# Shaping a nanobody against ribosomal protein L36

The target is bacterial ribosomal protein L36, or possibly one domain of it. The site is a mostly helical surface, bordered by a strand and a loop near the C-terminus. Every structure and outcome here comes from computation, and none has been checked by experiment.

Target sequence: MDRLQRLIFSYYREEPALQQLLQPLHSCRMRRSWGSVRIECRDDGHLEDVSALLGYVREPLAALDLGRQIVLRGSGSRQRSYPMHVPFPSDQLA

Starting nanobody: QVQLVESGGGMVQPGGSLRLSCAASGFTFSTGLMHWVRRAPGKGPEWVSTIVLSTGNSYYADSVKGRFTISRDNAKNTLYLQMNSLKPEDTALYYCAKDYLYYATSIFGAAYWGQGTQVTVSS

Computed backbone of the complex, before any changes:
């Protein structure tokens, strides 16, 4: 439905597990606005689920440089912001 | 230091049940995703199940839906997989895995893995 949703699912086309795991994104509204990718969730529980999937959401958006940050919005005024580009975690690499 | 240790595997007849445990240490057991992945003899890895640690919401491969249940006990830092109605095709080495929070690109590229616990289903 959403252009950004289609981008993310297409990026993972060959990953059947991620096609199932990313299903919570189908009920989000996603858009780009002033350097951000904004994701509106149905409620705060939905926001928590999407937050847990953030790495999978971020990777295709970052690869295409679609903004500087990702903003998740739940119900009311609940909002979380995350940088689009993050340092790779070095402490736990083999 | 992050460590994941699986246990609870064994030999069981078709139709039987097993409960796998994954003891975790070295991170906060409240955020992100944890997975069960299995590897059958001579085959590549197969995703089995995922849980969102904060909400408890769970996701399953079609091949195990209705038979397997993923769960966690945050107080004990332990992930579980209840496996019911086991079939010979469930025979595999079962691994638990934890993703990087911001660098996840595939389930099989998860940041941390256990050593696996063997499940064998045969008559």
């Amino acid at each position: 439905m959403d252009r950004l949703q289609r981008l993310i699912f297409s990026y993972y086309r060959e990953e059947p597990a991620l096609q199932q795991l990313l299903q919570p994104l189908h009920s989000c509204r996603m858009r780009r606005s002033w350097g951000s990718v904004r994701i509106e969730c149905r409620d705060d529980g939905h926001l928590e689920d999407v937050s847990a999937l953030l790495g999978y959401v971020r990777e295709p958006l970052a690869a295409l440089d679609l903004g500087r940050q990702i903003v998740l919005r739940g119900s009311g005024s609940r909002q979380r912001s995350y940088p689009m580009h993050v340092p790779f975690p070095s402490d736990q690499l083999a | 230091q992050v460590q994941l240790v699986e246990s609870g595997g064994g030999m069981v007849q078709p139709g039987g049940s097993l409960r796998l445990s994954c003891a975790a240490s070295g991170f906060t057991f409240s955020t992100g995703l944890m997975h069960w992945v299995r590897r059958a003899p001579g085959k590549g890895p197969e995703w089995v199940s995922t849980i969102v640690l904060s909400t408890g919401n769970s996701y399953y491969a079609d091949s195990v839906k209705g038979r397997f249940t993923i769960s966690r006990d945050n107080a004990k830092n332990t992930l579980y997989l209840q496996m019911n109605s086991l079939k010979p095709e469930d025979t595999a080495l079962y691994y638990c895995a934890k993703d990087y929070l911001y660098y996840a690109t595939s389930i099989f590229g998860a940041a941390y893995w256990g050593q696996g616990t063997q499940v064998t289903v045969s008559s």

Residues are numbered sequentially along each chain, not by an antibody scheme.

## CDR3 and CDR2 along the central helix

The first mutant combines Y100N, L101W and A104S in CDR3, and ranks better than the starting design. Trp101 keeps leucine's main-chain hydrogen bond with target Gly55 and lays its indole against target Leu54 and Tyr82. Ser104 trades alanine's packing against target Gly55 and Tyr56 for a main-chain bond with Tyr56, while Asn100 gives up tyrosine's contacts with target Pro89 and Gln92. The added burial and bonding plausibly outweigh that loss, though no single edit can be credited. All three are kept, making this the current lead.

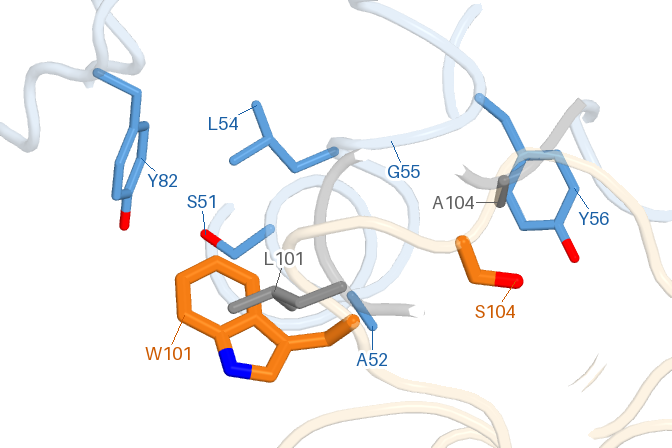
L101W and A104S near target Leu54, Gly55, Tyr56 and Tyr82, with old side chains gray, new ones orange and target residues blue. Each close-up shows one of several predicted models, with close polar atoms joined by dashes; some don't hold up in repeat predictions, and the text doesn't count them.

Adding V52K in CDR2 with Y102F and S104Q in CDR3 gives a mutant that ranks far worse. It cannot be placed reliably, so its contacts are unknown. In the current lead, Val52 grazes target Glu48, Asp49 and Ala52, Tyr102 rests against target Leu54, Tyr82 and Val86, and Ser104 bonds to target Tyr56. The longer lysine and glutamine may not fit.

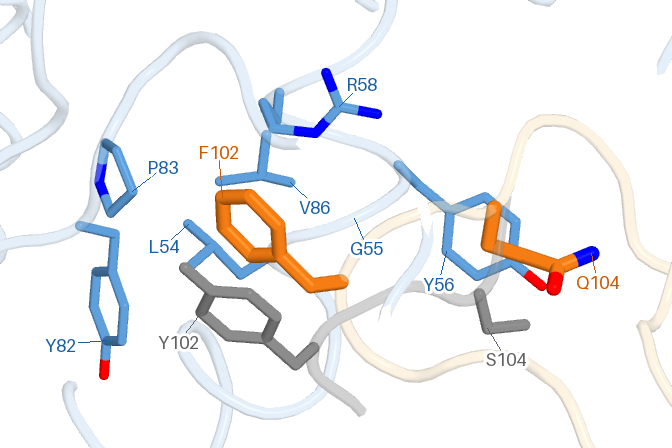
Y102F and S104Q with target Leu54, Tyr56, Arg58, Tyr82 and Val86.

S54F, alone in CDR2, is expected to make a stronger binder. Serine hardly reaches target Glu48, whereas phenylalanine lies against it, probably covering the nonpolar stem of the glutamate. The edit joins the current lead.

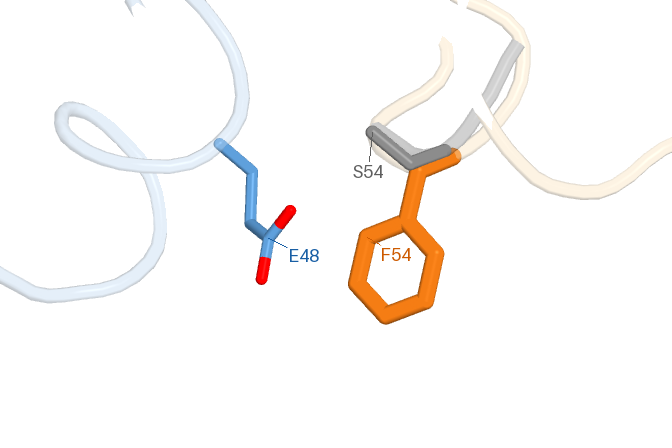
S54F beside target Glu48.

With T50R in CDR2 and S104L in CDR3, the design ranks far worse and has no dependable binding geometry. Thr50 contacts target Leu21 in the current lead, a poor neighbour for a charged arginine. Leucine, meanwhile, may crowd the close approach that lets Ser104 hydrogen-bond to target Tyr56.

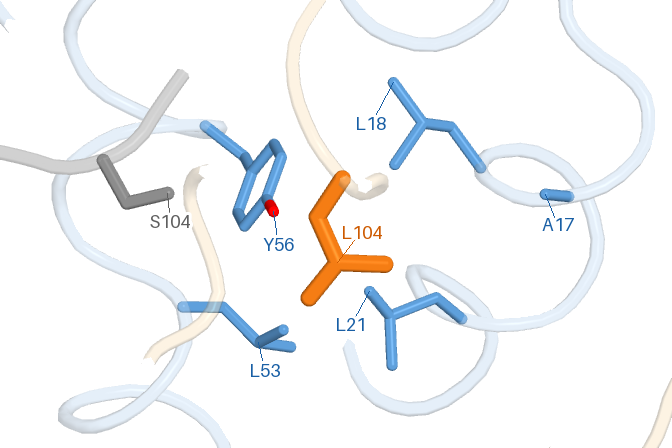
S104L, overlaid on the earlier design's pose, among target Leu18, Leu21, Leu53 and Tyr56.

The CDR3 mutant Y103H, I107Y and A110K is expected to be a much weaker binder, and its placement is uncertain. In the current lead, Tyr103 touches target Val86, Ile107 sits against target Leu18 and Leu21, and Ala110 has no lasting contact. Tyrosine may be too bulky for that leucine patch, but the other edits could also be responsible.

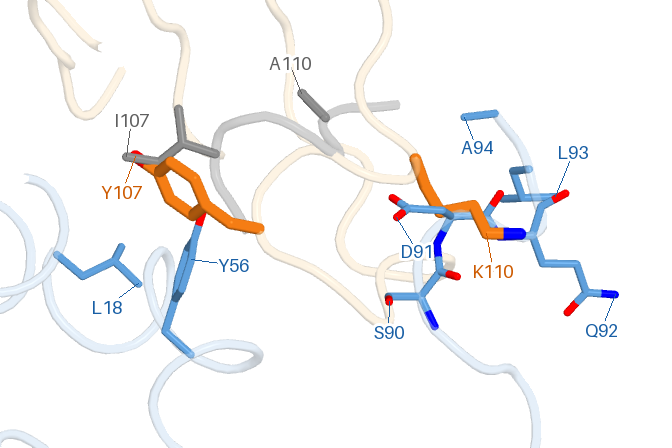
I107Y and A110K, overlaid on the earlier design's pose, with target Leu18, Tyr56 and Ser90 to Ala94.

Pairing F54R in CDR2 with W101P in CDR3 ranks far worse. Arg54 still lies against target Glu48 and adds a hydrogen bond to the backbone of target Gly45. Pro101 retains the main-chain bond with target Gly55 and the contact with Ala52, but no longer reaches Leu54 or Tyr82. Uncovering that hydrophobic surface probably costs more than the new bond returns.

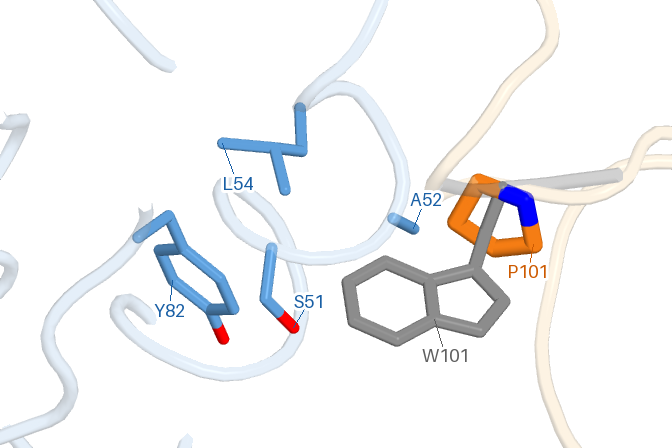
W101P facing target Ser51, Ala52, Leu54 and Tyr82.

## Around target Tyr56 and the flanking patches

D99S, a single edit at the base of CDR3, is expected to give a much weaker binder. Both side chains only skim target Tyr56, so direct contact does not explain the drop. However, binder Ser104 and Ser106 lose their backbone hydrogen bonds to that tyrosine, even as a few contacts form elsewhere. Asp99 may therefore help hold the loop in shape.

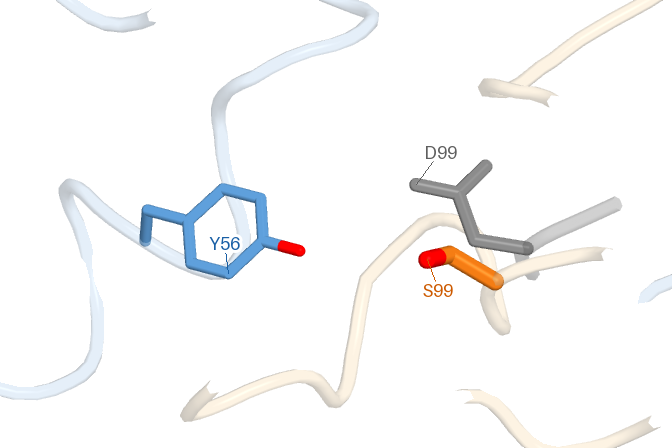
D99S next to target Tyr56.

Y102V with S106F, both in CDR3, ranks far worse. Val102 keeps the backbone bond to target Arg58 but loses the ring's packing against target Leu54, Tyr82 and Val86. Phe106 exchanges serine's backbone bond to target Tyr56 for contacts with target Tyr12, Glu15 and Leu18, which apparently do not compensate.

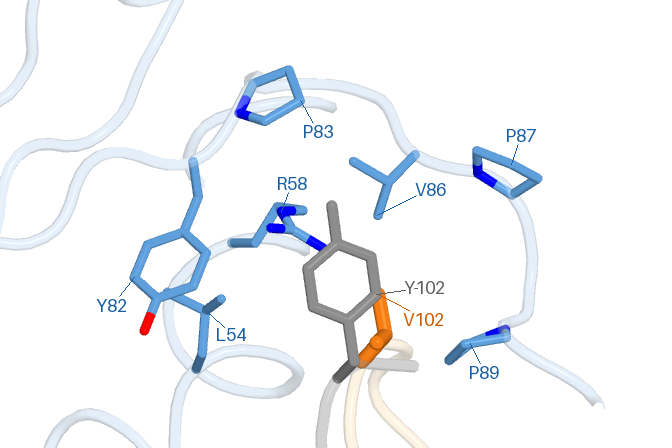
Y102V with target Leu54, Arg58, Tyr82 and Val86.

The CDR2 edit V52I leaves the ranking about the same. The extra carbon turns a glancing approach into real contact with target Asp49, but framework Asp62 loses its hydrogen bond to target Gln20, and binder Ser106 its bond to target Tyr56. These changes may cancel, and the current lead keeps valine.

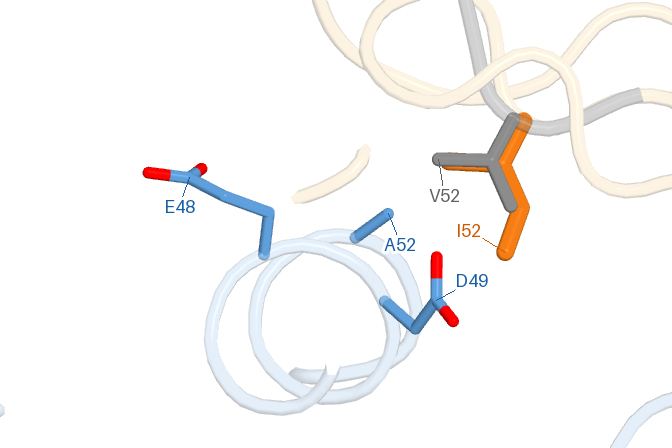
V52I near target Glu48, Asp49 and Ala52.

A much weaker binder is expected from Y102K and S106G in CDR3. Lys102, like valine before it, preserves the backbone bond to target Arg58 without replacing the aromatic packing. Gly106 only brushes target Tyr56, and binder Ser104 loses its main-chain bond there. Both the missing ring and a more flexible loop could contribute.

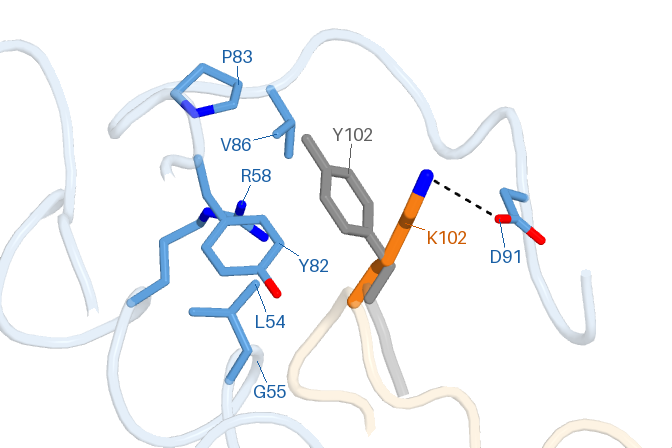
Y102K with target Leu54, Arg58, Tyr82 and Val86.

The mutant carrying T55S in CDR2 and W101V and I107Y in CDR3 ranks far worse, with no trustworthy model of the complex. Each edit alters an existing contact: Thr55 with target Asp49, Trp101 with target Ala52, Leu54 and Tyr82, and Ile107 with target Leu18 and Leu21. Shrinking position 101 and enlarging 107 both echo earlier losses, but neither is isolated.

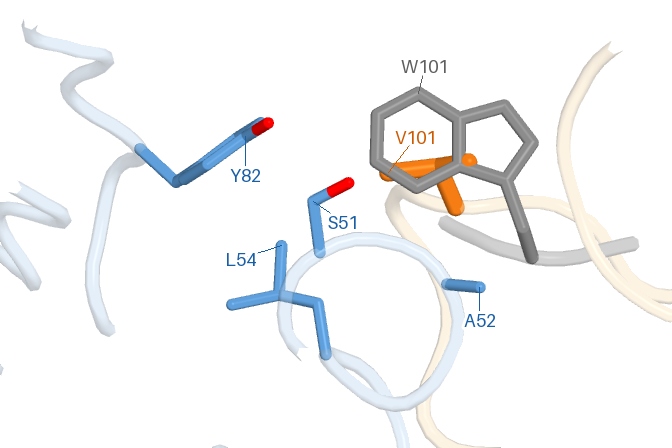
W101V opposite target Ser51, Ala52, Leu54 and Tyr82.

T50V in CDR2 plus S106V in CDR3 also ranks far worse. Val50 meets target Leu21 just as threonine does, although binder Tyr59 loses that contact. Val106 lacks serine's backbone bond to target Tyr56, and binder Ser104 loses its own. A β-branched residue may distort this stretch of CDR3, though a cost from T50V cannot be excluded.

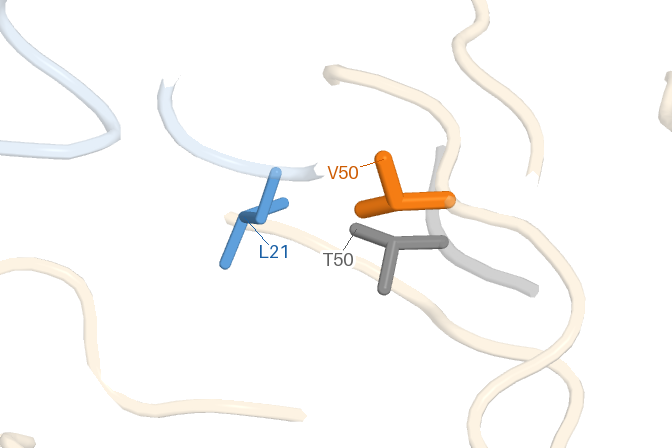
T50V beside target Leu21.

G109H and A111W, toward the end of CDR3, rank about level with the current lead. Position 109 makes no persistent contact either way. Trp111 gains a hydrogen bond to target Tyr56 that alanine lacks, while binder Ser104 loses one to the same residue. This looks like an even trade, and neither edit is kept.

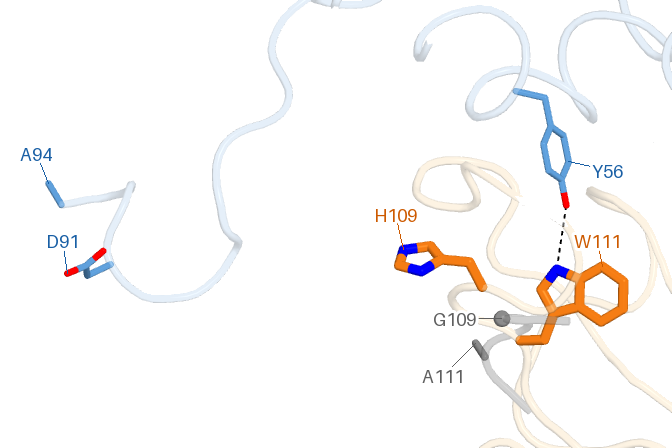
A111W and G109H with target Tyr56, Asp91 and Ala94.

## The acidic residues along the helix

Together, F54Y in CDR2 and Y103R in CDR3 are expected to make a weaker binder. Tyr54 lies against target Glu48 as phenylalanine does. Arg103 keeps the contact with target Val86, adds Phe88 and forms a salt bridge with Glu59, but binder Tyr102 comes away from target Leu54. Salt bridges exposed to water often contribute little, so this one may not repay the disturbed packing.

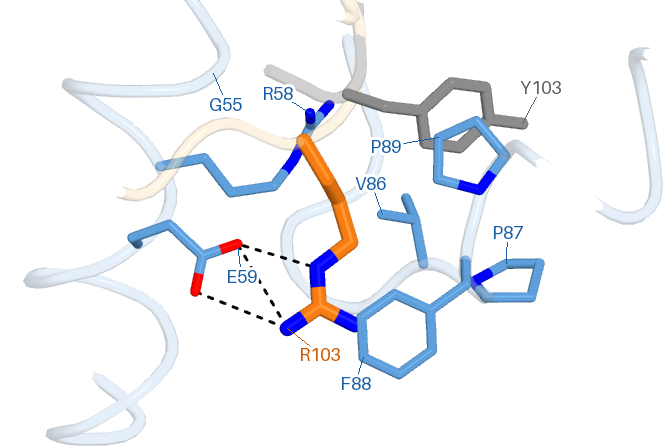
Y103R near target Glu59, Val86, Phe88 and Pro89.

Trimming CDR3 with S104A and T105G ranks worse. Ala104 loses serine's hydrogen bonding to target Tyr56, and Gly105 loses threonine's contact with target Glu59, leaving both only loosely touching the target. The smaller side chains probably seat the loop less securely.

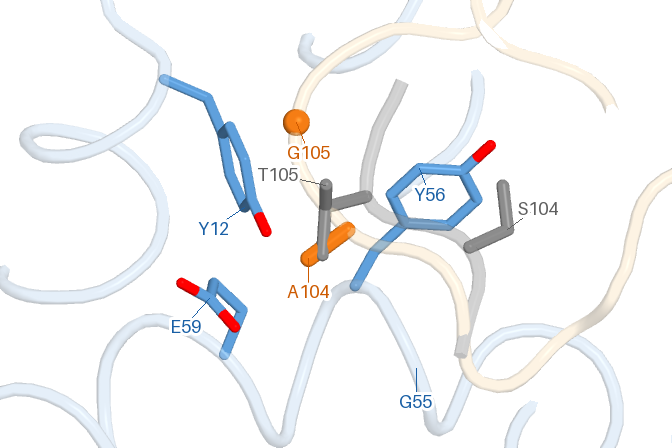
S104A and T105G, with the old binder overlaid on the new pose, near target Tyr12, Gly55, Tyr56 and Glu59.

The CDR2 mutant N57T and S58T ranks better. Thr57 touches and hydrogen-bonds to target Asp49 as asparagine does, and position 58 has no regular contact before or after. Binder Ile107 gains target Ala17, but it and Ser106 lose their backbone bonds to target Tyr56, so those bonds seem dispensable. The contacts do not clearly explain the gain; threonine's preference for β-structure might steady this segment. Both edits are kept.

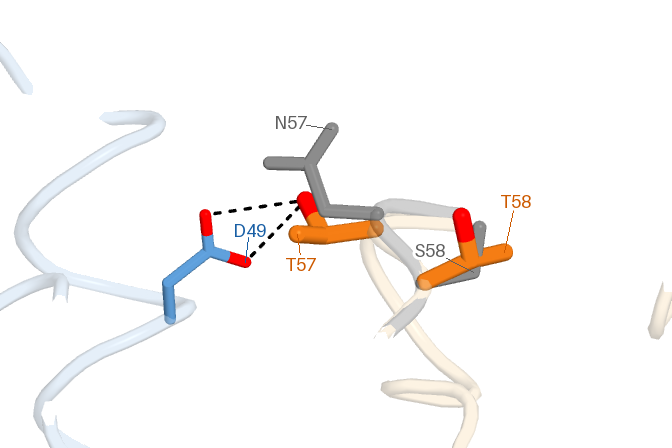
N57T and S58T beside target Asp49.

## The whole interface

The best design carries S54F, N57T, S58T, Y100N, L101W and A104S. It ranks far better than the start, and its interface is predicted with confidence.

Final nanobody: QVQLVESGGGMVQPGGSLRLSCAASGFTFSTGLMHWVRRAPGKGPEWVSTIVLFTGTTYYADSVKGRFTISRDNAKNTLYLQMNSLKPEDTALYYCAKDNWYYSTSIFGAAYWGQGTQVTVSS

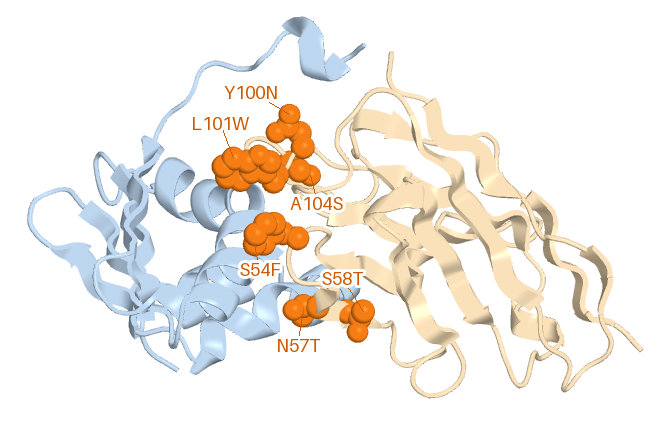
The final complex, with the target pale blue, the binder pale orange and the side chains that differ from the start as orange spheres.

The predictions favor a CDR3 whose backbone bonds to target Gly55, Tyr56 and Arg58, with aromatic Trp101 and Tyr102 covering the target patch of Leu54, Tyr82 and Val86. They also favor a small serine at binder position 104, Tyr103 and Thr105 beside it, and aliphatic Ile107 against target Leu18 and Leu21. In CDR2, they prefer phenylalanine at 54 against target Glu48 and short hydrogen-bonding side chains at 55 and 57 facing target Asp49.

They disfavor removing the rings at binder positions 101 and 102, adding bulk at 104 or 107, and replacing Thr50 or Ser106, although all of that evidence comes from combined edits. The clearest single warning is against changing binder Asp99 to serine: this aspartate scarcely meets the target, yet the predicted interface is far better with it.